# Designing a minibinder against a TetR family transcriptional regulator

The starting design is an 80-residue minibinder that lays its β-sheet against a helix of the target, a TetR family transcriptional regulator from Betaproteobacteria. All structures and outcomes here are computed predictions, not laboratory measurements.

Target sequence: MCPESVERSRAEVRRAQILAAAVDCFRQHGFHGASIAQISKAAGMSPGHIYHYFENKEAIISAIVAGDLERFLILTAEIRSACNVREAMLARVGEGIDECLDQQTAGLKLEIVAEASRNPHVAEIVRSADKVCRESLMLTIRDTRRAAGHEDDDATLAAMVEVFISMFEGLQIRTIRNPGIDRSIVIPLFQNALRALLDQSP

Starting design: MLIEYDKKYKRFKIRVDLEAEGKDLEEFKKLMNEFAEKFGYTFFVVPPTLFAMKQKEKSEKTPEEIGEELRELIREFLSR

Predicted complex (target, then binder):
């Protein structure tokens, strides 16, 4: 039996409302400063109603991280499905750069990572998602490299993945420290650096 | 089965567990690629159980019309 249409169920709508309220609370107050009580008030629901969908704040973080991961997996799969993987990769980098330069998104991601440094439950959430992210990116970089005639071992590809991620994570921090960053100049230079990484000889 | 349309990316997201439905992945992929080509979309797999179709060319039909046809096609496939 086919379970679903394109329409969301009432439960999915409520869950999305809670997540949106929680994201706003985390952005405004940080992870520790945001309580279930504040989230329930922002969502227009009772705390008991929130607990129906999420056991605790860590479960809410898990849902946020899972949503980000899903978007990344779709993006990398799209790149791998393209006729010209290299061109698709470089074109989609611009979207990644734009997301990194969004201060609200950057702030929330940094808040979650900071919590992971001292909260083992959050650490497991972010590390589990990062492993899947790194695997998908590694497959995508491998395809890009093979299209250019390079055959790389896993260790080399893993190192390229780390550099690639480091560049984007570094850019996120720049938006907080230097909000006046000139996107029109930085984006092309950032793209050139990524192109050089993807084209380098083993 | 869940089918969602993302207007920003001009993309359908399809969630269906073919293994749980007892259906062949390669047969499903062939069907989805034929559908995608018909409407100017590109179909791709997002492991483990997610699929997507992104618009690459203008279509005579709206995303709502295409989404309805996609839903019915997948329902028919799953009912076989």
């Amino acid at each position: 039996m086919c379970p679903e249409s394109v329409e969301r169920s009432r439960a999915e709508v409520r869950r999305a409302q809670i997540l949106a309220a929680a994201v706003d609370c985390f952005r405004q107050h940080g992870f520790h400063g945001a309580s279930i009580a504040q989230i329930s008030k922002a969502a227009g629901m009772s705390p008991g109603h929130i607990y129906h969908y999420f056991e605790n704040k860590e479960a809410i973080i898990s849902a946020i991280v899972a949503g980000d991961l899903e978007r990344f997996l779709i993006l990398t799969a799209e790149i791998r499905s393209a006729c010209n993987v290299r061109e698709a990769m470089l074109a989609r980098v611009g979207e990644g750069i734009d997301e990194c330069l969004d201060q609200q998104t950057a702030g929330l991601k940094l808040e979650i990572v900071a919590e992971a440094s001292r909260n083992p439950h959050v650490a497991e959430i972010v590390r589990s998602a990062d492993k899947v992210c790194r695997e998908s990116l590694m497959l995508t970089i491998r395809d890009t490299r093979r299209a250019a005639g390079h055959e790389d071992d896993d260790a080399t590809l893993a190192a390229m993945v780390e550099v690639f991620i480091s560049m984007f994570e570094g850019l996120q921090i720049r938006t907080i420290r230097n909000p006046g960053i000139d996107r029109s100049i930085v984006i092309p230079l950032f793209q050139n650096a990524l192109r050089a990484l993807l084209d380098q000889s083993p | 089965m869940l089918i969602e349309y993302d207007k920003k990316y001009k993309r359908f997201k399809i969630r269906v567990d073919l293994e749980a439905e007892g259906k062949d992945l390669e047969e499903f992929k062939k069907l989805m690629n034929e559908f995608a080509e018909k409407f100017g979309y590109t179909f791709f797999v997002v492991p483990p159980t997610l699929f997507a179709m992104k618009q690459k060319e203008k279509s005579e039909k709206t995303p709502e019309e295409i989404g309805e046809e996609l839903r019915e096609l997948i329902r028919e496939f799953l009912s076989r």

The binder's R11, K13, F44, V46 and L50 gather around the target's I74. On one side of this hydrophobic patch, binder K13 and R15 form salt bridges with target E70; on the other, binder K54 pairs with target E78. Every change below is made in the binder, on the best design so far.

1. As far as binding the target goes, F44L is predicted to be detrimental. F44, on strand 3, lies against the target's I74, A77, E78 and S81. With leucine there is no reliable bound pose, perhaps because this design needs the ring's broad surface.

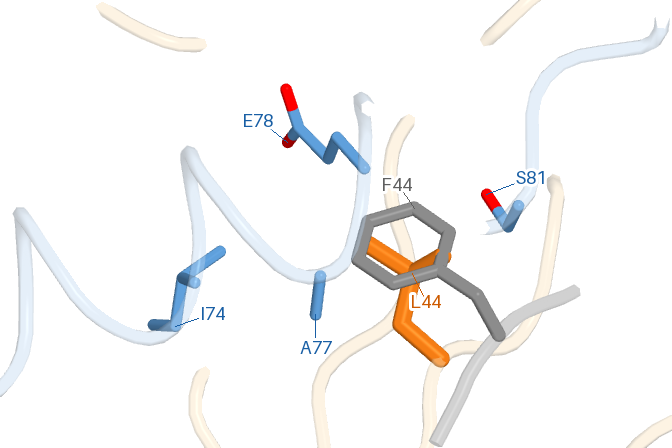
F44L beside target I74, A77, E78 and S81, with the old side chain gray, the new one orange and target residues blue. Only one of the repeated predictions is pictured each time, with dashes for its possible hydrogen bonds; a bond that most other predictions lack is treated as absent in the text.

2. Against the target, the F44Y variant is predicted to perform on par with the starting design. Tyrosine keeps the ring and touches the same four target residues, so its hydroxyl seems to add little. F44 stays.

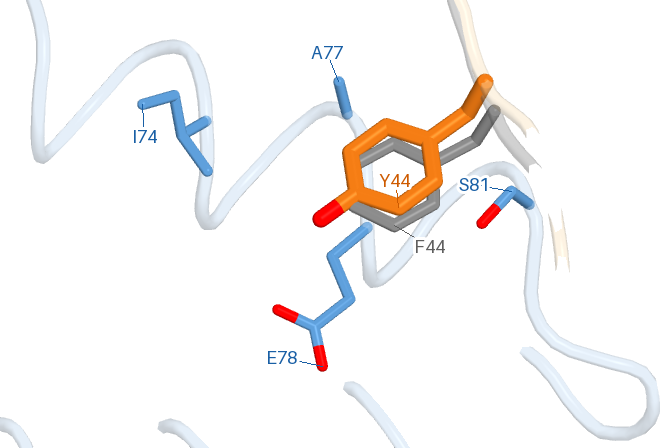
F44Y beside target I74, A77, E78 and S81.

3. L78Y is, by prediction, a probable wash. Neither leucine nor tyrosine at this site on the binder's helix 2 makes lasting contact with the target, which may explain the indifference. The change is not kept.

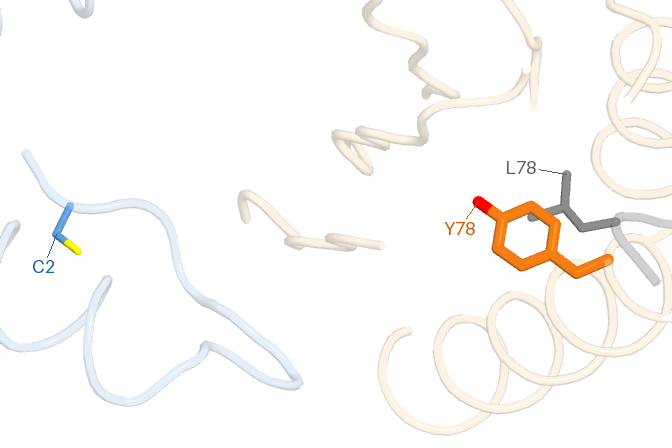
L78Y shown with target C2.

4. For binding, R11K+V45I is predicted to be detrimental. R11, on strand 2, rests on target I74, while V45 only grazes target A77. Although charge and hydrophobic character are conserved, the variant cannot be placed confidently, and neither change can be singled out.

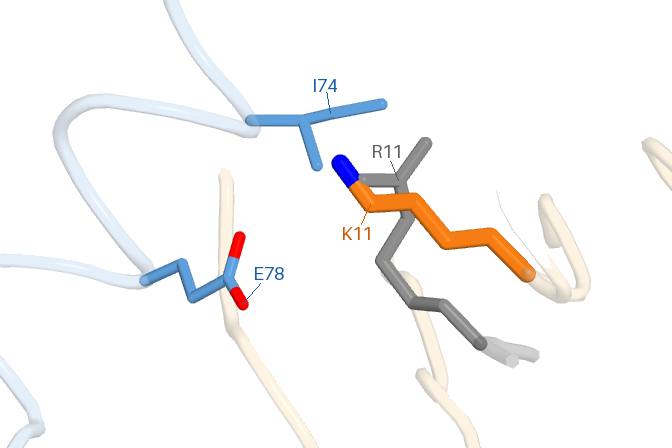
R11K beside target I74 and E78.

5. The K13G+L78F variant is expected to bind worse than the starting design. Its placement becomes uncertain. Glycine removes the side chain that pairs with target E70 and leans on I74, and it generally destabilizes strands. That makes K13G the likelier cause, since binder position 78 had no stable contact to lose.

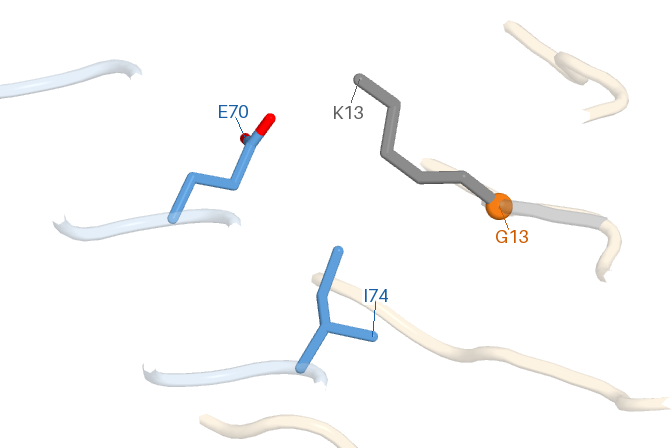
K13G, overlaid on the earlier pose, with target E70 and I74.

6. F44Q+L50I is computed to be a probable impairment, and a large one. No convincing complex remains. Glutamine puts a polar amide where a ring covered target I74 and A77, while isoleucine reshapes the strand 4 side chain that met target E70 and I74. Either could disturb the patch.

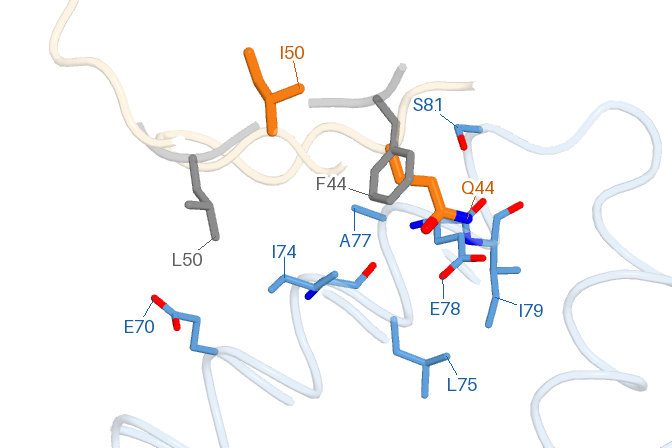
F44Q+L50I, overlaid on the earlier pose, with target residues including E70, I74, A77 and E78.

7. As far as predicted binding goes, D24N+F44Y is detrimental. The variant has no dependable pose. F44Y alone is neutral in this same design, which points to D24N or the combination, but D24 sits in a loop without steady target contact, so the contacts offer no explanation.

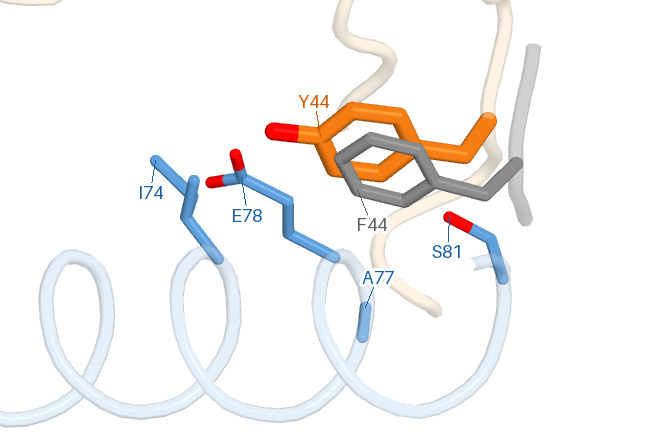
F44Y with target I74, A77, E78 and S81.

8. Against the target, the R11W variant is predicted to perform better than the starting design. Arginine touched only target I74, whereas tryptophan spans target R71, I74 and L75. The pose shifts, and the binder's loop residue Y9 also meets target R71 and L75. The broad indole ring probably buries more nonpolar surface. R11W is carried forward.

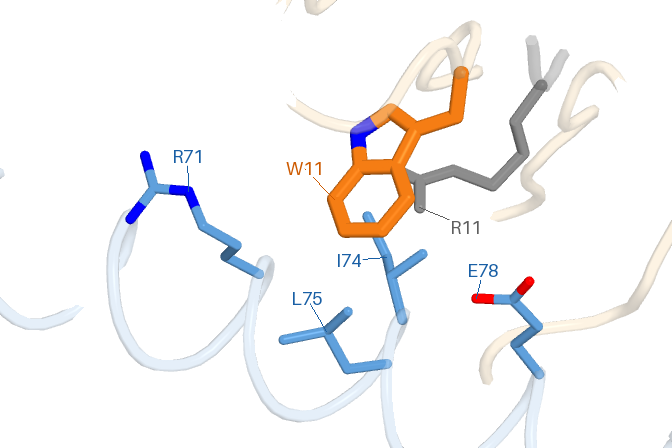
R11W beside target R71, I74, L75 and E78.

9. K54Q+R75I is modelled as a probable severe impairment. The binder loses its defined position. Neutral glutamine cannot replace the salt bridge from K54, on strand 4, to target E78, which is a plausible cause. Binder R75, on helix 2, has no lasting target contact, though its replacement may also matter.

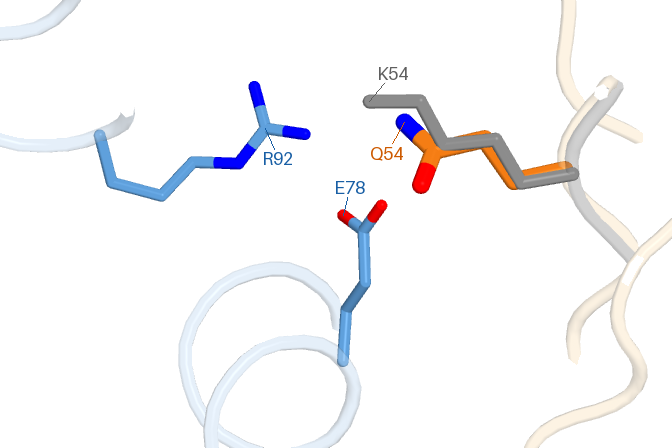
K54Q, overlaid on the earlier pose, with target E78 and R92.

10. For binding, L2K+F44Y is predicted to be strongly detrimental. L2, on strand 1, rests against target E12, and F44 now covers target I74, A77 and E78. Lysine might seem a natural partner for that glutamate, yet no reliable pose emerges. Tyrosine has not been tested alone alongside W11, so either change may be responsible.

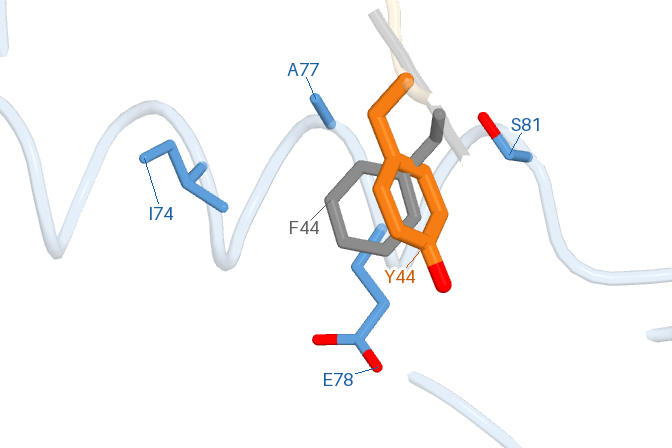
F44Y near target I74, A77, E78 and S81.

11. The F44Y+L50Y variant is expected to bind far worse than the best design so far. Both original residues touch target I74, and L50 also meets target E70. Two larger, more polar side chains may crowd this region, but the resulting pose is too uncertain to tell.

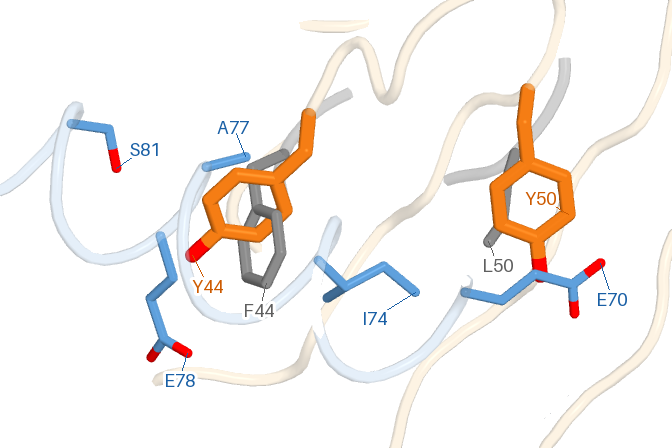
F44Y+L50Y with target E70, I74, A77, E78 and S81.

12. F44Y+E57K is, by prediction, a probable large impairment. The binder again lacks a settled position. E57 lies in a loop with no persistent target contact, so the charge reversal may act indirectly, or tyrosine may suit the shifted pose poorly.

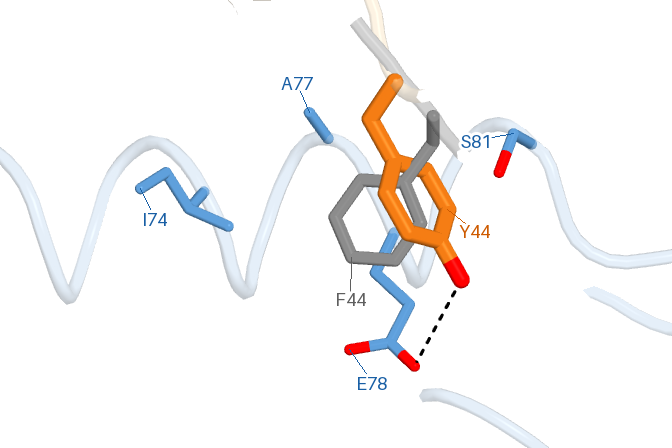
F44Y alongside target I74, A77, E78 and S81.

13. As far as predicted binding goes, K8Q+F44V is neutral. Glutamine gives up the loop's salt bridge to target E99, and valine keeps target A77 and E78 but loses I74. Binder Y9 and V46 also lose target L75 and A77, respectively. The contacts do not explain this tolerance, and neither change is kept.

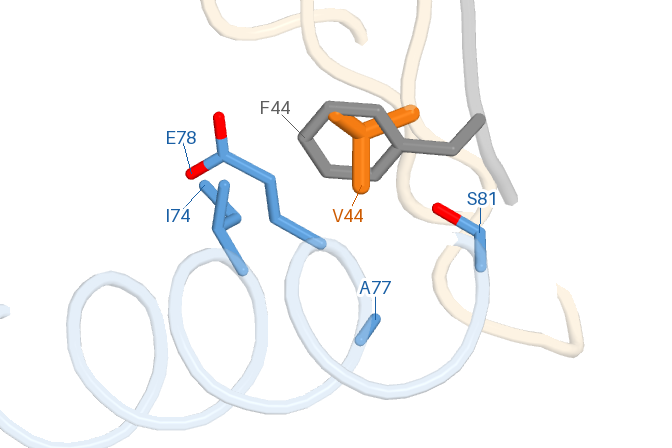
F44V beside target I74, A77, E78 and S81.

14. Against the target, the R15K+T49G variant is predicted to perform far better than the best design so far. On strand 2, lysine retains the salt bridge to target E70 and adds close packing against it. Position 49 makes no steady contact, but glycine may ease the turn between strands 3 and 4. Binder R71 gains a salt bridge to target E12, while binder L50 leaves target I74. Both changes are carried forward, their separate contributions unknown.

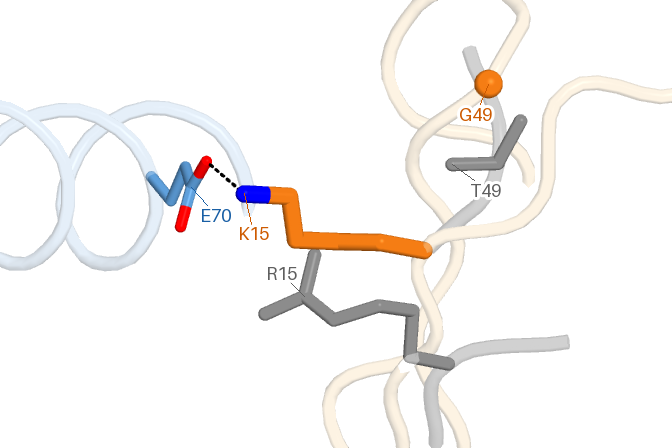
R15K+T49G shown with target E70.

15. W11R+R71L is computed to be a probable impairment. Arginine reaches only target I74, the pose shifts, and binder Y9 leaves target R71 and L75. Binder K15 loses its packing against target E70, and replacing the binder's own R71 removes the salt bridge to target E12. Both changes may contribute.

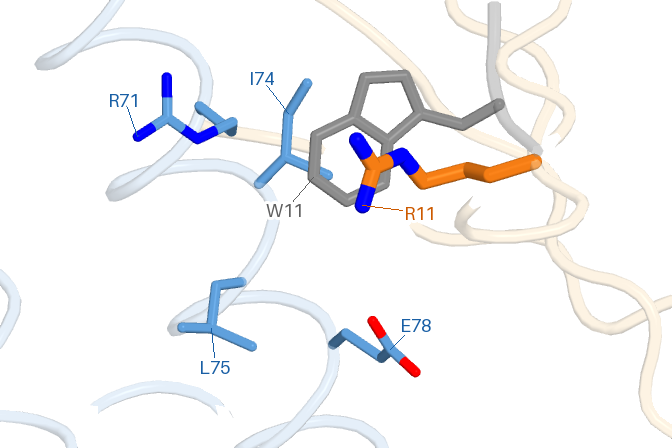
W11R beside target R71, I74, L75 and E78.

16. For binding, V45P+P47R is predicted to be beneficial. These strand 3 positions keep their partners: residue 45 brushes target A77, and residue 47 lies against target L73. The contacts leave the gain unexplained, although relocating the proline might adjust the strand's shape. Both changes are carried forward.

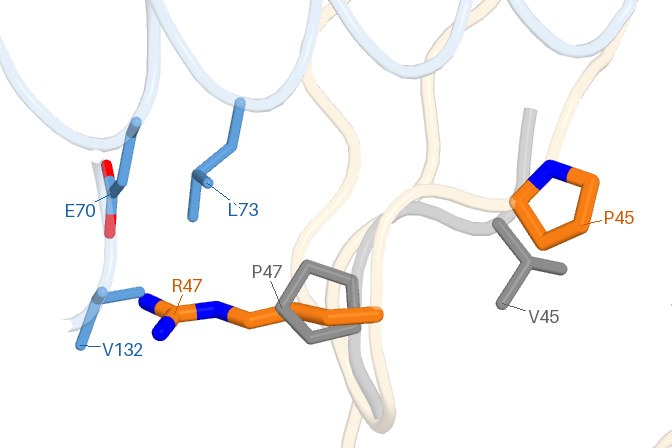
V45P+P47R with target E70, L73 and V132.

17. The W11R+K56R variant is expected to bind worse than the best design so far. R11 keeps target I74 and gains a salt bridge to E78, but gives up target R71 and L75. As the pose shifts, binder E4 pairs with target R8, while binder L2, K8 and Y9 each lose a contact. Loop position 56 has no steady contact either way, so losing tryptophan is the likelier cause.

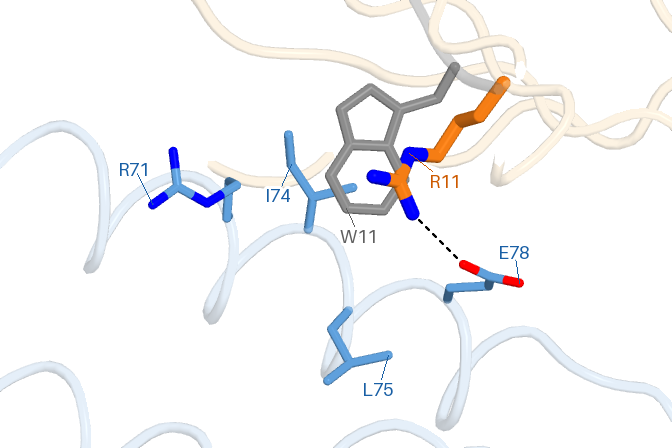
W11R with target R71, I74, L75 and E78.

18. F44W+A52V is modelled as a probable impairment. Tryptophan keeps phenylalanine's contacts and adds a hydrogen bond to the backbone of target I74, which residue 52 on strand 4 still touches. However, binder K8, Y9 and K15 each lose a contact, and binder E4 approaches the like-charged target E12. The added bulk may compromise the wider fit.

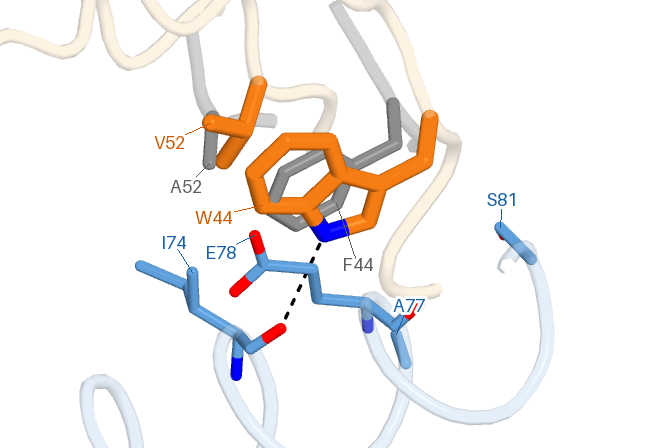
F44W+A52V with target I74, A77, E78 and S81.

The best design overall is variant 16, which carries R11W+R15K+V45P+P47R+T49G. Its interface is modelled with confidence, and it is predicted to bind far better than the starting design.

Final design: MLIEYDKKYKWFKIKVDLEAEGKDLEEFKKLMNEFAEKFGYTFFPVRPGLFAMKQKEKSEKTPEEIGEELRELIREFLSR

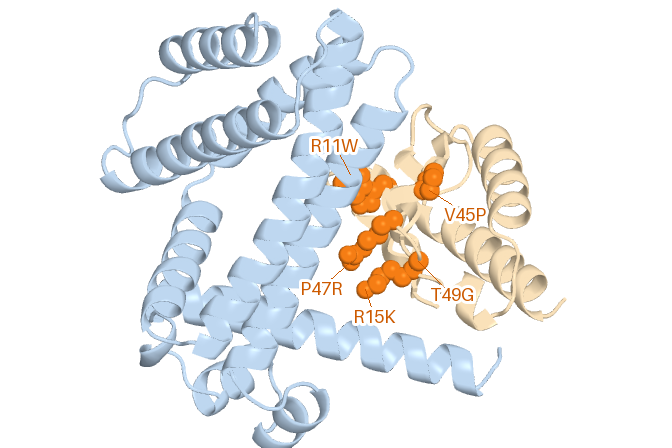
The final complex, with the target pale blue, the binder pale orange and side chains that differ from the start as orange spheres.

The predictions favor broad nonpolar coverage of the target helix around I74. Tryptophan at binder position 11 has the clearest support, extending that coverage, together with Y9, to target R71 and L75. Binder F44, V46, R47 and A52 complete the patch over target L73, I74 and A77. Phenylalanine is a sound choice at position 44, although tyrosine and valine are each tolerated in one setting.

They also favor positive charges facing the flanking glutamates: binder K13 and K15 for target E70, and binder K54 for target E78. K15 with G49, and P45 with R47, are supported only as pairs. The changes to avoid are F44L and, on the less direct evidence of paired changes, removing W11, K13 or K54, replacing L50, or enlarging positions 44 and 52 together. In these models, an extra salt bridge or hydrogen bond does not appear to make up for contacts lost across the rest of the interface.